The target was a probable Fe(2+)-trafficking protein from Psittacicella.

Target sequence: MTRMVFCQYLNKEAPGLPAQFYPGEIGKRIFENISAEAWAIWLKKQTMLVNEHHYNLMNLEHRKILEQAMVDFLFNGKDVTVKGYVAPEKEEQEQEQGEGRFKAL

Starting nanobody, numbered sequentially along the chain: QVQLVESGGGLVQAGGSLRLSCAASGRTSSIDFMGWFRQAPGKERESVAAINWLLGITHYADSVKGRFTISRDNSKNTVYLQMNSLKPEDTAVYYCAALSVEDGGTVSLKFYWGQGTQVTVSS

Here is the predicted structure of the unmutated complex.
């Protein structure tokens, strides 16, 4: 029984998460707007960021950095990079993808 | 692969407490979340509580906030659900769940479910 969402990261309909896993309004936003596939991609990137920067996850400042990176990655079209590293590869997917298909202003 | 084994269910009177345990085994290094779901007869399965494995951040359904606590053992692949002030409405089969990110060339999310443990709260 797969719940479908319009995934704002993939810009298409895709299977969503079975429940809200992240707390608060950000967690609700993810549950309603992010597919399981996109969430998996973020979780893998999060693990890479934690391992490469040796973040202390009981440190509130480190958690705020990771949370902002999550929001930027999933919703704001930003490629989050490992801090302290020179990113050797260029963005191969910097083409337009119909951003703001439905804009509330 | 990940195997999940629940324990701690049973019959308890309203106002009582139970502690559920879920032990994970197998390829547990890839687990990103663990949590508890429940399903009452004739109802859809619903999320109860979840804990982020890496960050330790928790989330609870509104109906159990302040009564239930999810926790984990730092040295084990085990999560607990402490259920206090139980109500008849909490009667359900409780399922442990684990969410794992799999990378076999394509990144995907894999969900693992336990077989469930019955919790019955009598009035």
């Amino acid at each position: 029984m797969t719940r479908m969402v319009f995934c704002q990261y993939l810009n298409k309909e895709a299977p969503g998460l079975p429940a809200q896993f992240y707390p608060g309004e950000i967690g609700k936003r993810i549950f309603e707007n992010i597919s399981a596939e996109a969430w998996a991609i973020w979780l893998k990137k999060q693990t890479m960021l934690v391992n490469e920067h040796h973040y202390n996850l009981m440190n509130l400042e480190h958690r705020k950095i990771l949370e902002q990176a999550m929001v930027d990655f999933l919703f704001n079209g930003k490629d989050v990079t490992v801090k302290g590293y020179v990113a050797p590869e260029k963005e191969e997917q910097e083409q337009e993808q119909g951003e703001g298909r439905f804009k509330a202003l | 692969q990940v195997q999940l084994v629940e324990s701690g269910g049973g019959l308890v009177q309203a106002g009582g407490s139970l502690r559920l345990s879920c032990a994970a085994s197998g390829r547990t290094s890839s687990i990103d979340f663990m949590g508890w779901f429940r399903q009452a007869p004739g109802k859809e399965r619903e999320s109860v509580a979840a804990i982020n494995w890496l960050l330790g951040i928790t989330h609870y359904a509104d109906s159990v906030k302040g009564r239930f606590t999810i926790s984990r053992d730092n040295s084990k692949n085990t999560v607990y659900l402490q259920m206090n002030s139980l109500k008849p409405e909490d009667t359900a089969v409780y399922y442990c769940a684990a969410l794992s990110v799999e990378d076999g060339g394509t990144v995907s999310l894999k969900f693992y479910w336990g077989q469930g443990t019955q919790v019955t709260v009598s009035s």

All structures and outcomes here were computed rather than measured, and real binding may differ.

The first mutant was p.Ile57Leu + p.Val107Pro. The binder's Ile57, in CDR2, had rested on target Pro23, and its Val107, in CDR3, on the helical residues Ala40 and Ile41. The predicted effect was positive, and this became the current lead. Leu57 added target Tyr22 and Pro107 added Lys44, although binder Phe33 lost Leu43 and Val101 lost Ala40. Proline may have stiffened CDR3 against the helix, but neither mutation was tested alone.

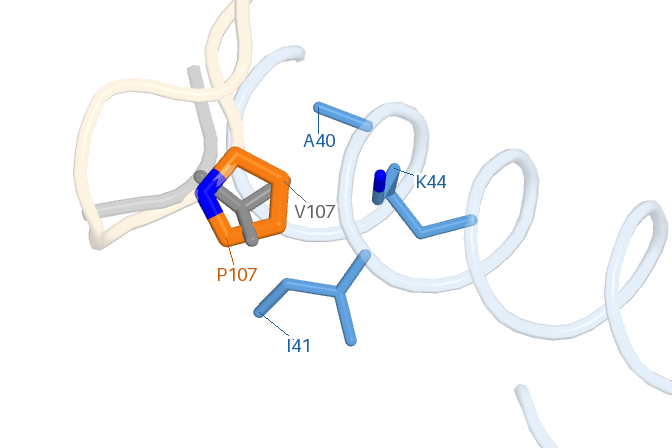
The p.Val107Pro site with target Ala40, Ile41 and Lys44, showing the old side chain in gray, the new one in orange and target residues in blue. The close-ups each come from a single predicted structure, whose polar contacts are dashed; the text goes by what most predictions agree on, which may be fewer bonds.

In p.Val101Ile, the residue replaced was a CDR3 valine lying against target Leu43 and Lys44. The prediction was essentially unchanged, and the current lead stayed. Isoleucine touched only Leu43, so its extra carbon apparently found nothing useful to fill.

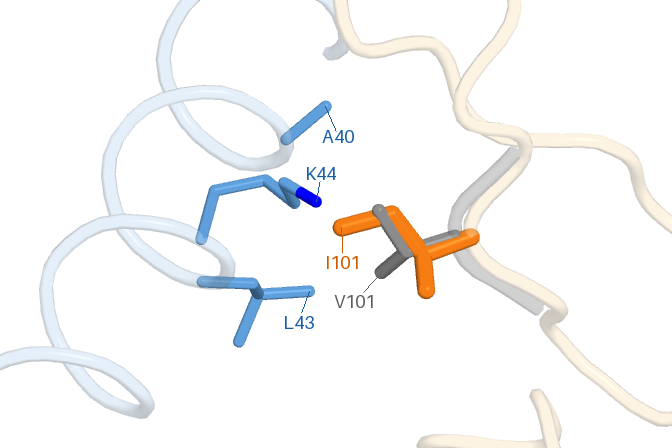
The p.Val101Ile site with target Ala40, Leu43 and Lys44.

The mutant p.Asp32Tyr + p.Val101Ile combined that mutation with one in CDR1, where Asp32 had touched target Leu43. A predicted loss followed. The mutant could not be placed reliably on the target, so its contacts were unknown. Since isoleucine alone had been neutral, suspicion fell on the tyrosine, perhaps too bulky for this position.

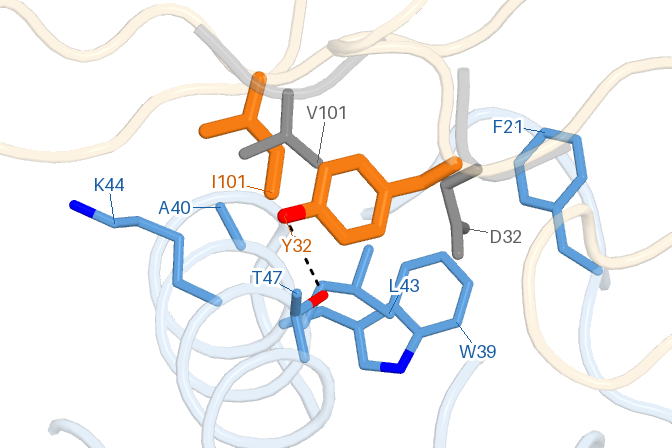
The p.Asp32Tyr and p.Val101Ile sites with nearby target residues, including Trp39, Leu43 and Lys44.

Next came p.Leu54Tyr + p.Pro107Ser. The binder's Leu54, in CDR2, had lain against target Gln46 and Leu57, while Pro107 covered Ala40, Ile41 and Lys44. The predicted effect was negative. Tyr54 only grazed target Leu57, and Ser107 made no lasting contact. Both sites had given up aliphatic packing, and either could have been responsible.

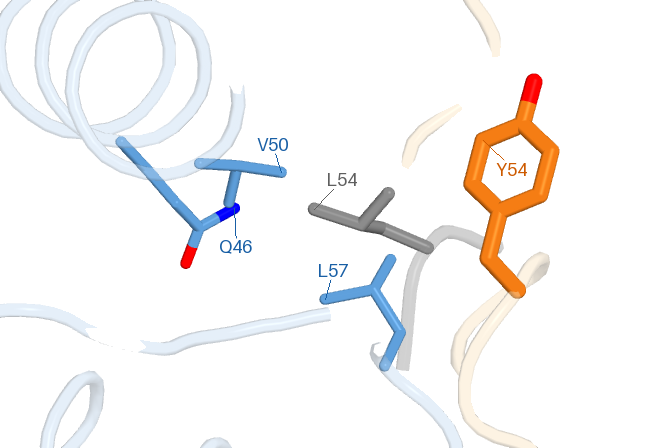
The p.Leu54Tyr site with target Gln46, Val50 and Leu57.

The mutation p.Leu109Ile altered a CDR3 leucine seated on target Ala36, Trp39 and Ala40. It brought neither a predicted gain nor a loss, and was not kept. Ile109 held the alanines but missed Trp39, and binder Val101 lost Lys44. A similarly sized hydrophobic residue seemed to serve about as well, despite branching differently.

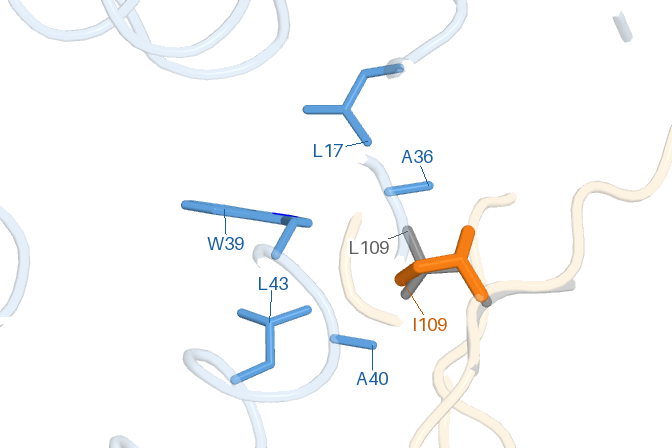
The p.Leu109Ile site with target residues including Ala36, Trp39 and Ala40.

With p.Gly35Ile, a side chain was added at a CDR1 position that had no consistent contact with the target. The result was a predicted gain, and the mutant became the current lead. Ile35 met Phe21 in a target loop, and binder Phe33 gained Tyr22, while framework Phe37 left Ala19. The isoleucine probably filled space that glycine had left empty beside the aromatic ring, burying more nonpolar surface.

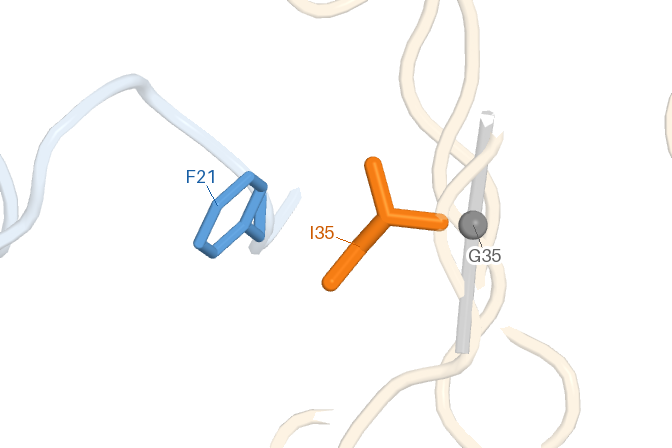
The p.Gly35Ile site with target Phe21.

In p.Leu55Asp + p.Val101Ile, the binder's Val101 had been touching target Ala40 and Leu43. Its Leu55, in CDR2, had rested on target Leu57 and Arg63, with a backbone hydrogen bond to the arginine. The predicted loss was large. No dependable binding arrangement emerged. Given the earlier neutrality of Ile101, aspartate was the likelier cause: even with an arginine nearby, a short, charged side chain would be a poor substitute for leucine's greasy surface.

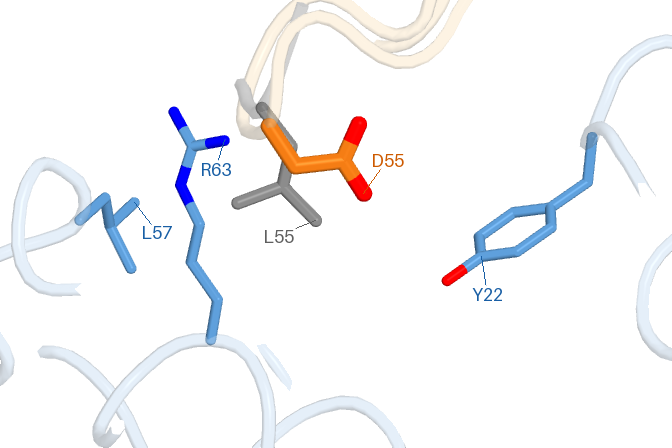
The p.Leu55Asp site, overlaid on the current lead's pose, with target Tyr22, Leu57 and Arg63.

The mutant p.Asp32Trp + p.Leu54Phe placed aromatic rings in CDR1 and CDR2. Asp32 had hydrogen-bonded to target Trp39 and touched both it and Leu43, and Leu54 had contacted target Gln46 and Leu57. The predicted effect was strongly negative. The binder shifted, with Trp32 lying on Ala40 and Leu43 without the hydrogen bond, and Phe54 finding no stable partner. Binder Phe33 traded Tyr22 for Trp39, Ala50 left Phe21, and Leu55 lost its bond to Arg63. One or both rings may have been too large for the original fit.

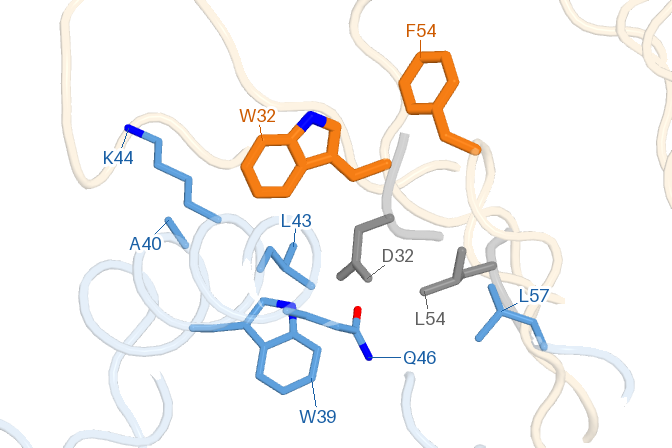
The p.Asp32Trp and p.Leu54Phe sites with target residues including Trp39, Leu43, Gln46 and Leu57.

The single mutation p.Leu55Trp returned to the binder leucine that lay on target Leu57 and Arg63 and bonded to the latter through its backbone. It gave a predicted loss. Tryptophan kept both neighbours and reached target Leu66, but the hydrogen bond disappeared. Binder Leu54 also lost Gln46, and Phe37 moved from Phe21 to Ala19. The larger ring seemed to gain its reach by disturbing the surrounding fit.

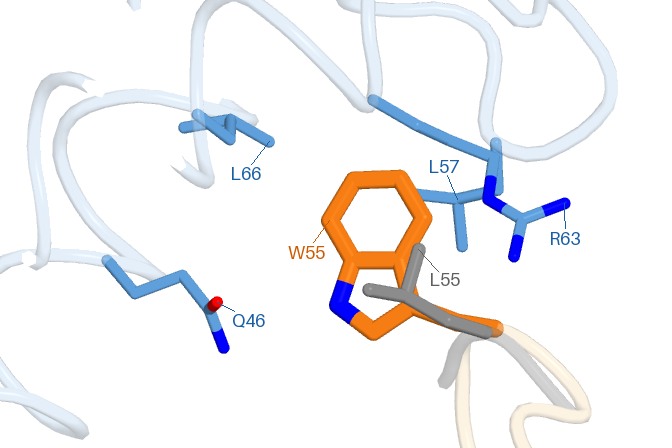
The p.Leu55Trp site with target Gln46, Leu57, Arg63 and Leu66.

In p.Phe33Ala + p.Asp103Glu, the CDR1 phenylalanine had contacted target Phe21 and Tyr22, and the CDR3 aspartate had leaned on Lys44 and formed a salt bridge with it. Together their predicted effect was negative. Glu103 preserved the bridge but not the packing, Ala33 retained only Phe21, and binder Phe37 and Phe111 both lost Phe21. Removing the ring plausibly loosened the cluster around that target residue, though the glutamate could have contributed.

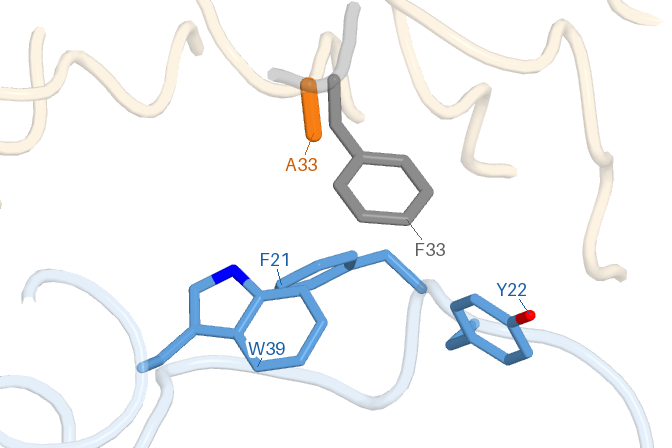
The p.Phe33Ala site with target Phe21, Tyr22 and Trp39.

Two binder leucines were replaced in p.Leu57Lys + p.Leu109Tyr. The first had sat on target Tyr22 and Pro23, the second on Ala36, Trp39 and Ala40. A large predicted loss resulted. The model could not settle on a placement, leaving no contacts to interpret. A charge against the nonpolar loop surface or a bulky ring against the helix could each have been costly.

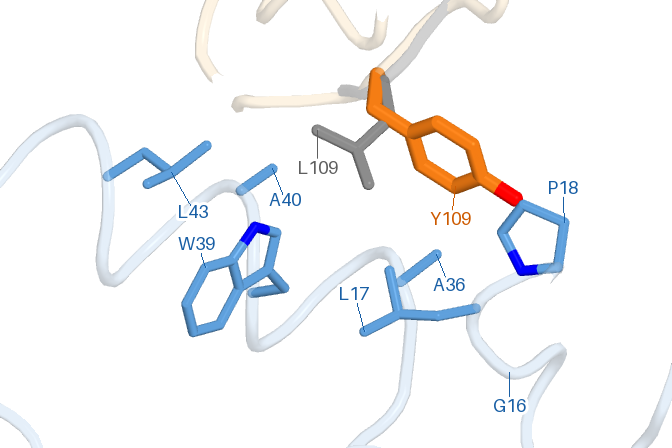
The p.Leu109Tyr site with target residues including Pro18, Ala36, Trp39 and Ala40.

The mutant p.Asp32Tyr + p.Leu55Lys changed the binder's hydrogen-bond partners for target Trp39 and Arg63, which also touched target Leu43 and Leu57, respectively. Here the predicted effect was sharply negative. Its position on the target was uncertain. Tyrosine may again have crowded the site, and lysine would have brought a positive charge near Arg63, but their shares could not be separated.

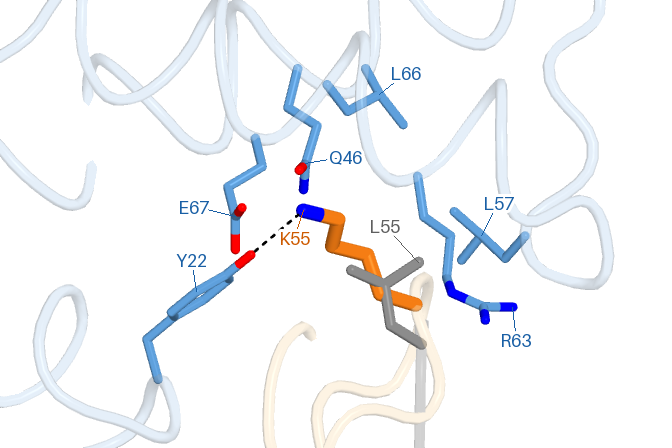
The p.Leu55Lys site with target residues including Leu57, Arg63, Leu66 and Glu67.

With p.Leu99Phe, a ring replaced a CDR3 leucine that touched target Phe21. This produced a predicted loss. Phe99 contacted Pro18 instead, and binder Phe37 and Phe111 also came away from Phe21. New contacts of binder Phe33 with Trp39 and Phe37 with Ala19 did not compensate. The space around Phe21 appeared to accommodate leucine better than a broad, rigid ring.

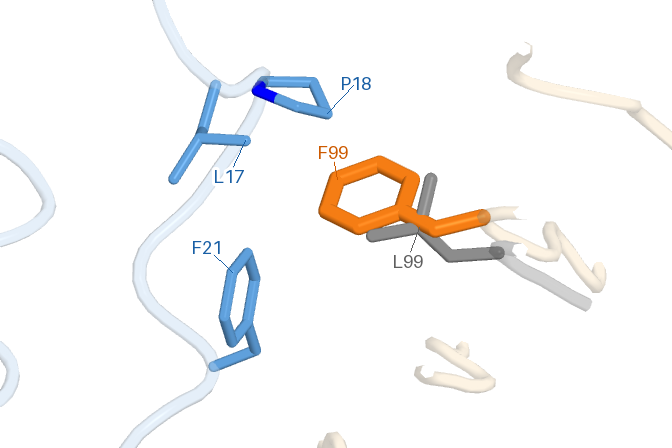
The p.Leu99Phe site with target Leu17, Pro18 and Phe21.

The mutant p.Gly105Arg + p.Thr106Pro changed adjacent CDR3 residues, neither of which had regularly touched the target. The pair yielded a predicted gain and became the current lead. Pro106 settled against target Glu37, while Arg105 had no persistent partner. Binder Asp103 stopped packing against Lys44 but kept the salt bridge. Replacing glycine and adding proline may have restrained the loop, and arginine might have complemented Glu37 at a distance, but neither was isolated.

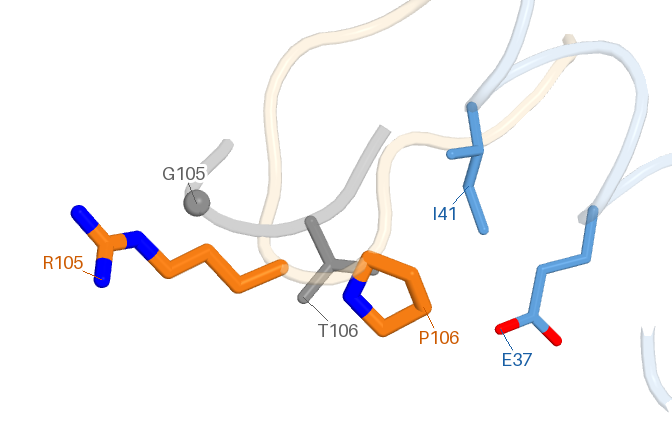
The p.Gly105Arg and p.Thr106Pro sites with target Glu37 and Ile41.

In p.Thr58His + p.Leu99Glu, the CDR2 threonine had only brushed target Pro23, whereas Leu99 had lain against Phe21. The predicted loss was severe. No trustworthy complex was obtained. Burying a carboxylate in the hydrophobic cluster around Phe21 seemed the likelier problem, although histidine could not be excluded.

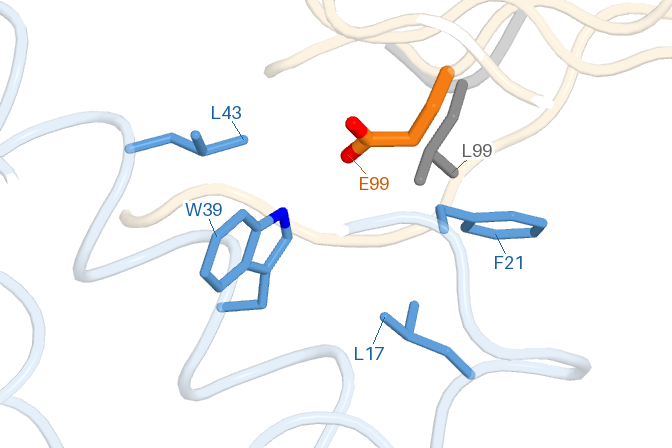
The p.Leu99Glu site, overlaid on the current lead's pose, with target Leu17, Phe21, Trp39 and Leu43.

The pair p.Phe33Ala + p.Asp103Glu was then applied to the current lead, where Phe33 still touched target Phe21 and Tyr22 and Asp103 still bridged to Lys44. Once more the predicted effect was negative. The salt bridge survived, but Ala33 lost Tyr22, and binder Phe37 slid from Phe21 to Ala19. Binder His59 also left Pro23, and Val101 left Ala40. This again suggested, without isolating it, a supporting role for the ring.

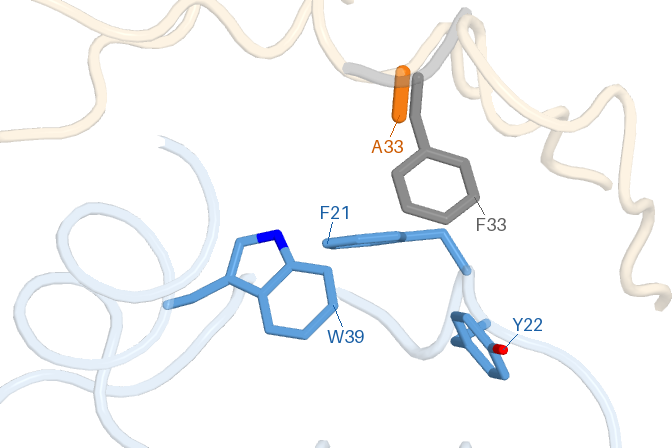
The p.Phe33Ala site with target Phe21, Tyr22 and Trp39.

The best design overall carried p.Gly35Ile + p.Ile57Leu + p.Gly105Arg + p.Thr106Pro + p.Val107Pro. It showed a large predicted gain over the start, with a confidently modelled interface.

Final sequence: QVQLVESGGGLVQAGGSLRLSCAASGRTSSIDFMIWFRQAPGKERESVAAINWLLGLTHYADSVKGRFTISRDNSKNTVYLQMNSLKPEDTAVYYCAALSVEDGRPPSLKFYWGQGTQVTVSS

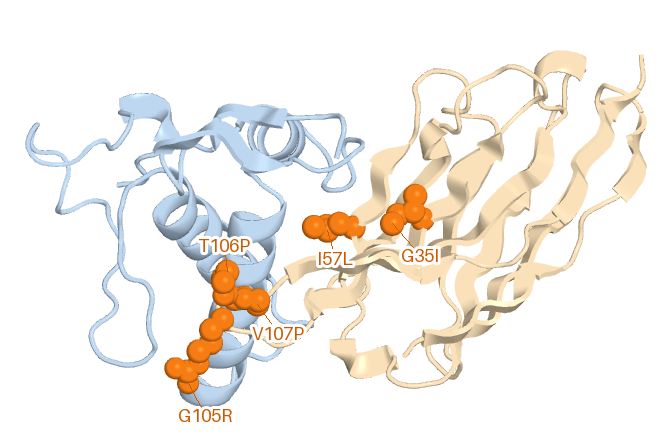
The whole final complex, with the target in pale blue, the binder in pale orange and side chains that differ from the start as orange spheres.

The predictions favored a close, largely hydrophobic enclosure of target Phe21, formed by binder Phe33, Ile35, Phe37, Ala50, His59, Leu99 and Phe111, with binder Leu57 covering the adjoining Tyr22 and Pro23. Filling the gap at position 35 was the only predicted gain traced to a single mutation. Along the target helix from Ala36 to Lys44, they favored compact nonpolar CDR3 residues: valine or isoleucine at 101, leucine or isoleucine at 109, and prolines at 106 and 107, each introduced with a partner mutation. Binder Asp32 supplied a hydrogen bond to Trp39, and Asp103 a salt bridge to Lys44. Leucines at binder positions 54 and 55 suited the patch formed by target Gln46, Leu57 and Arg63.

The predictions disfavored larger aromatic residues at binder positions 55 and 99. On the weaker evidence of paired mutations, they also argued against rings at 32, 54 and 109, charges at 55, 57 and 99, and trimming Phe33 or Pro107. Overall, they favored adding contact where the binder had none, while preserving the size and character of side chains that already fitted.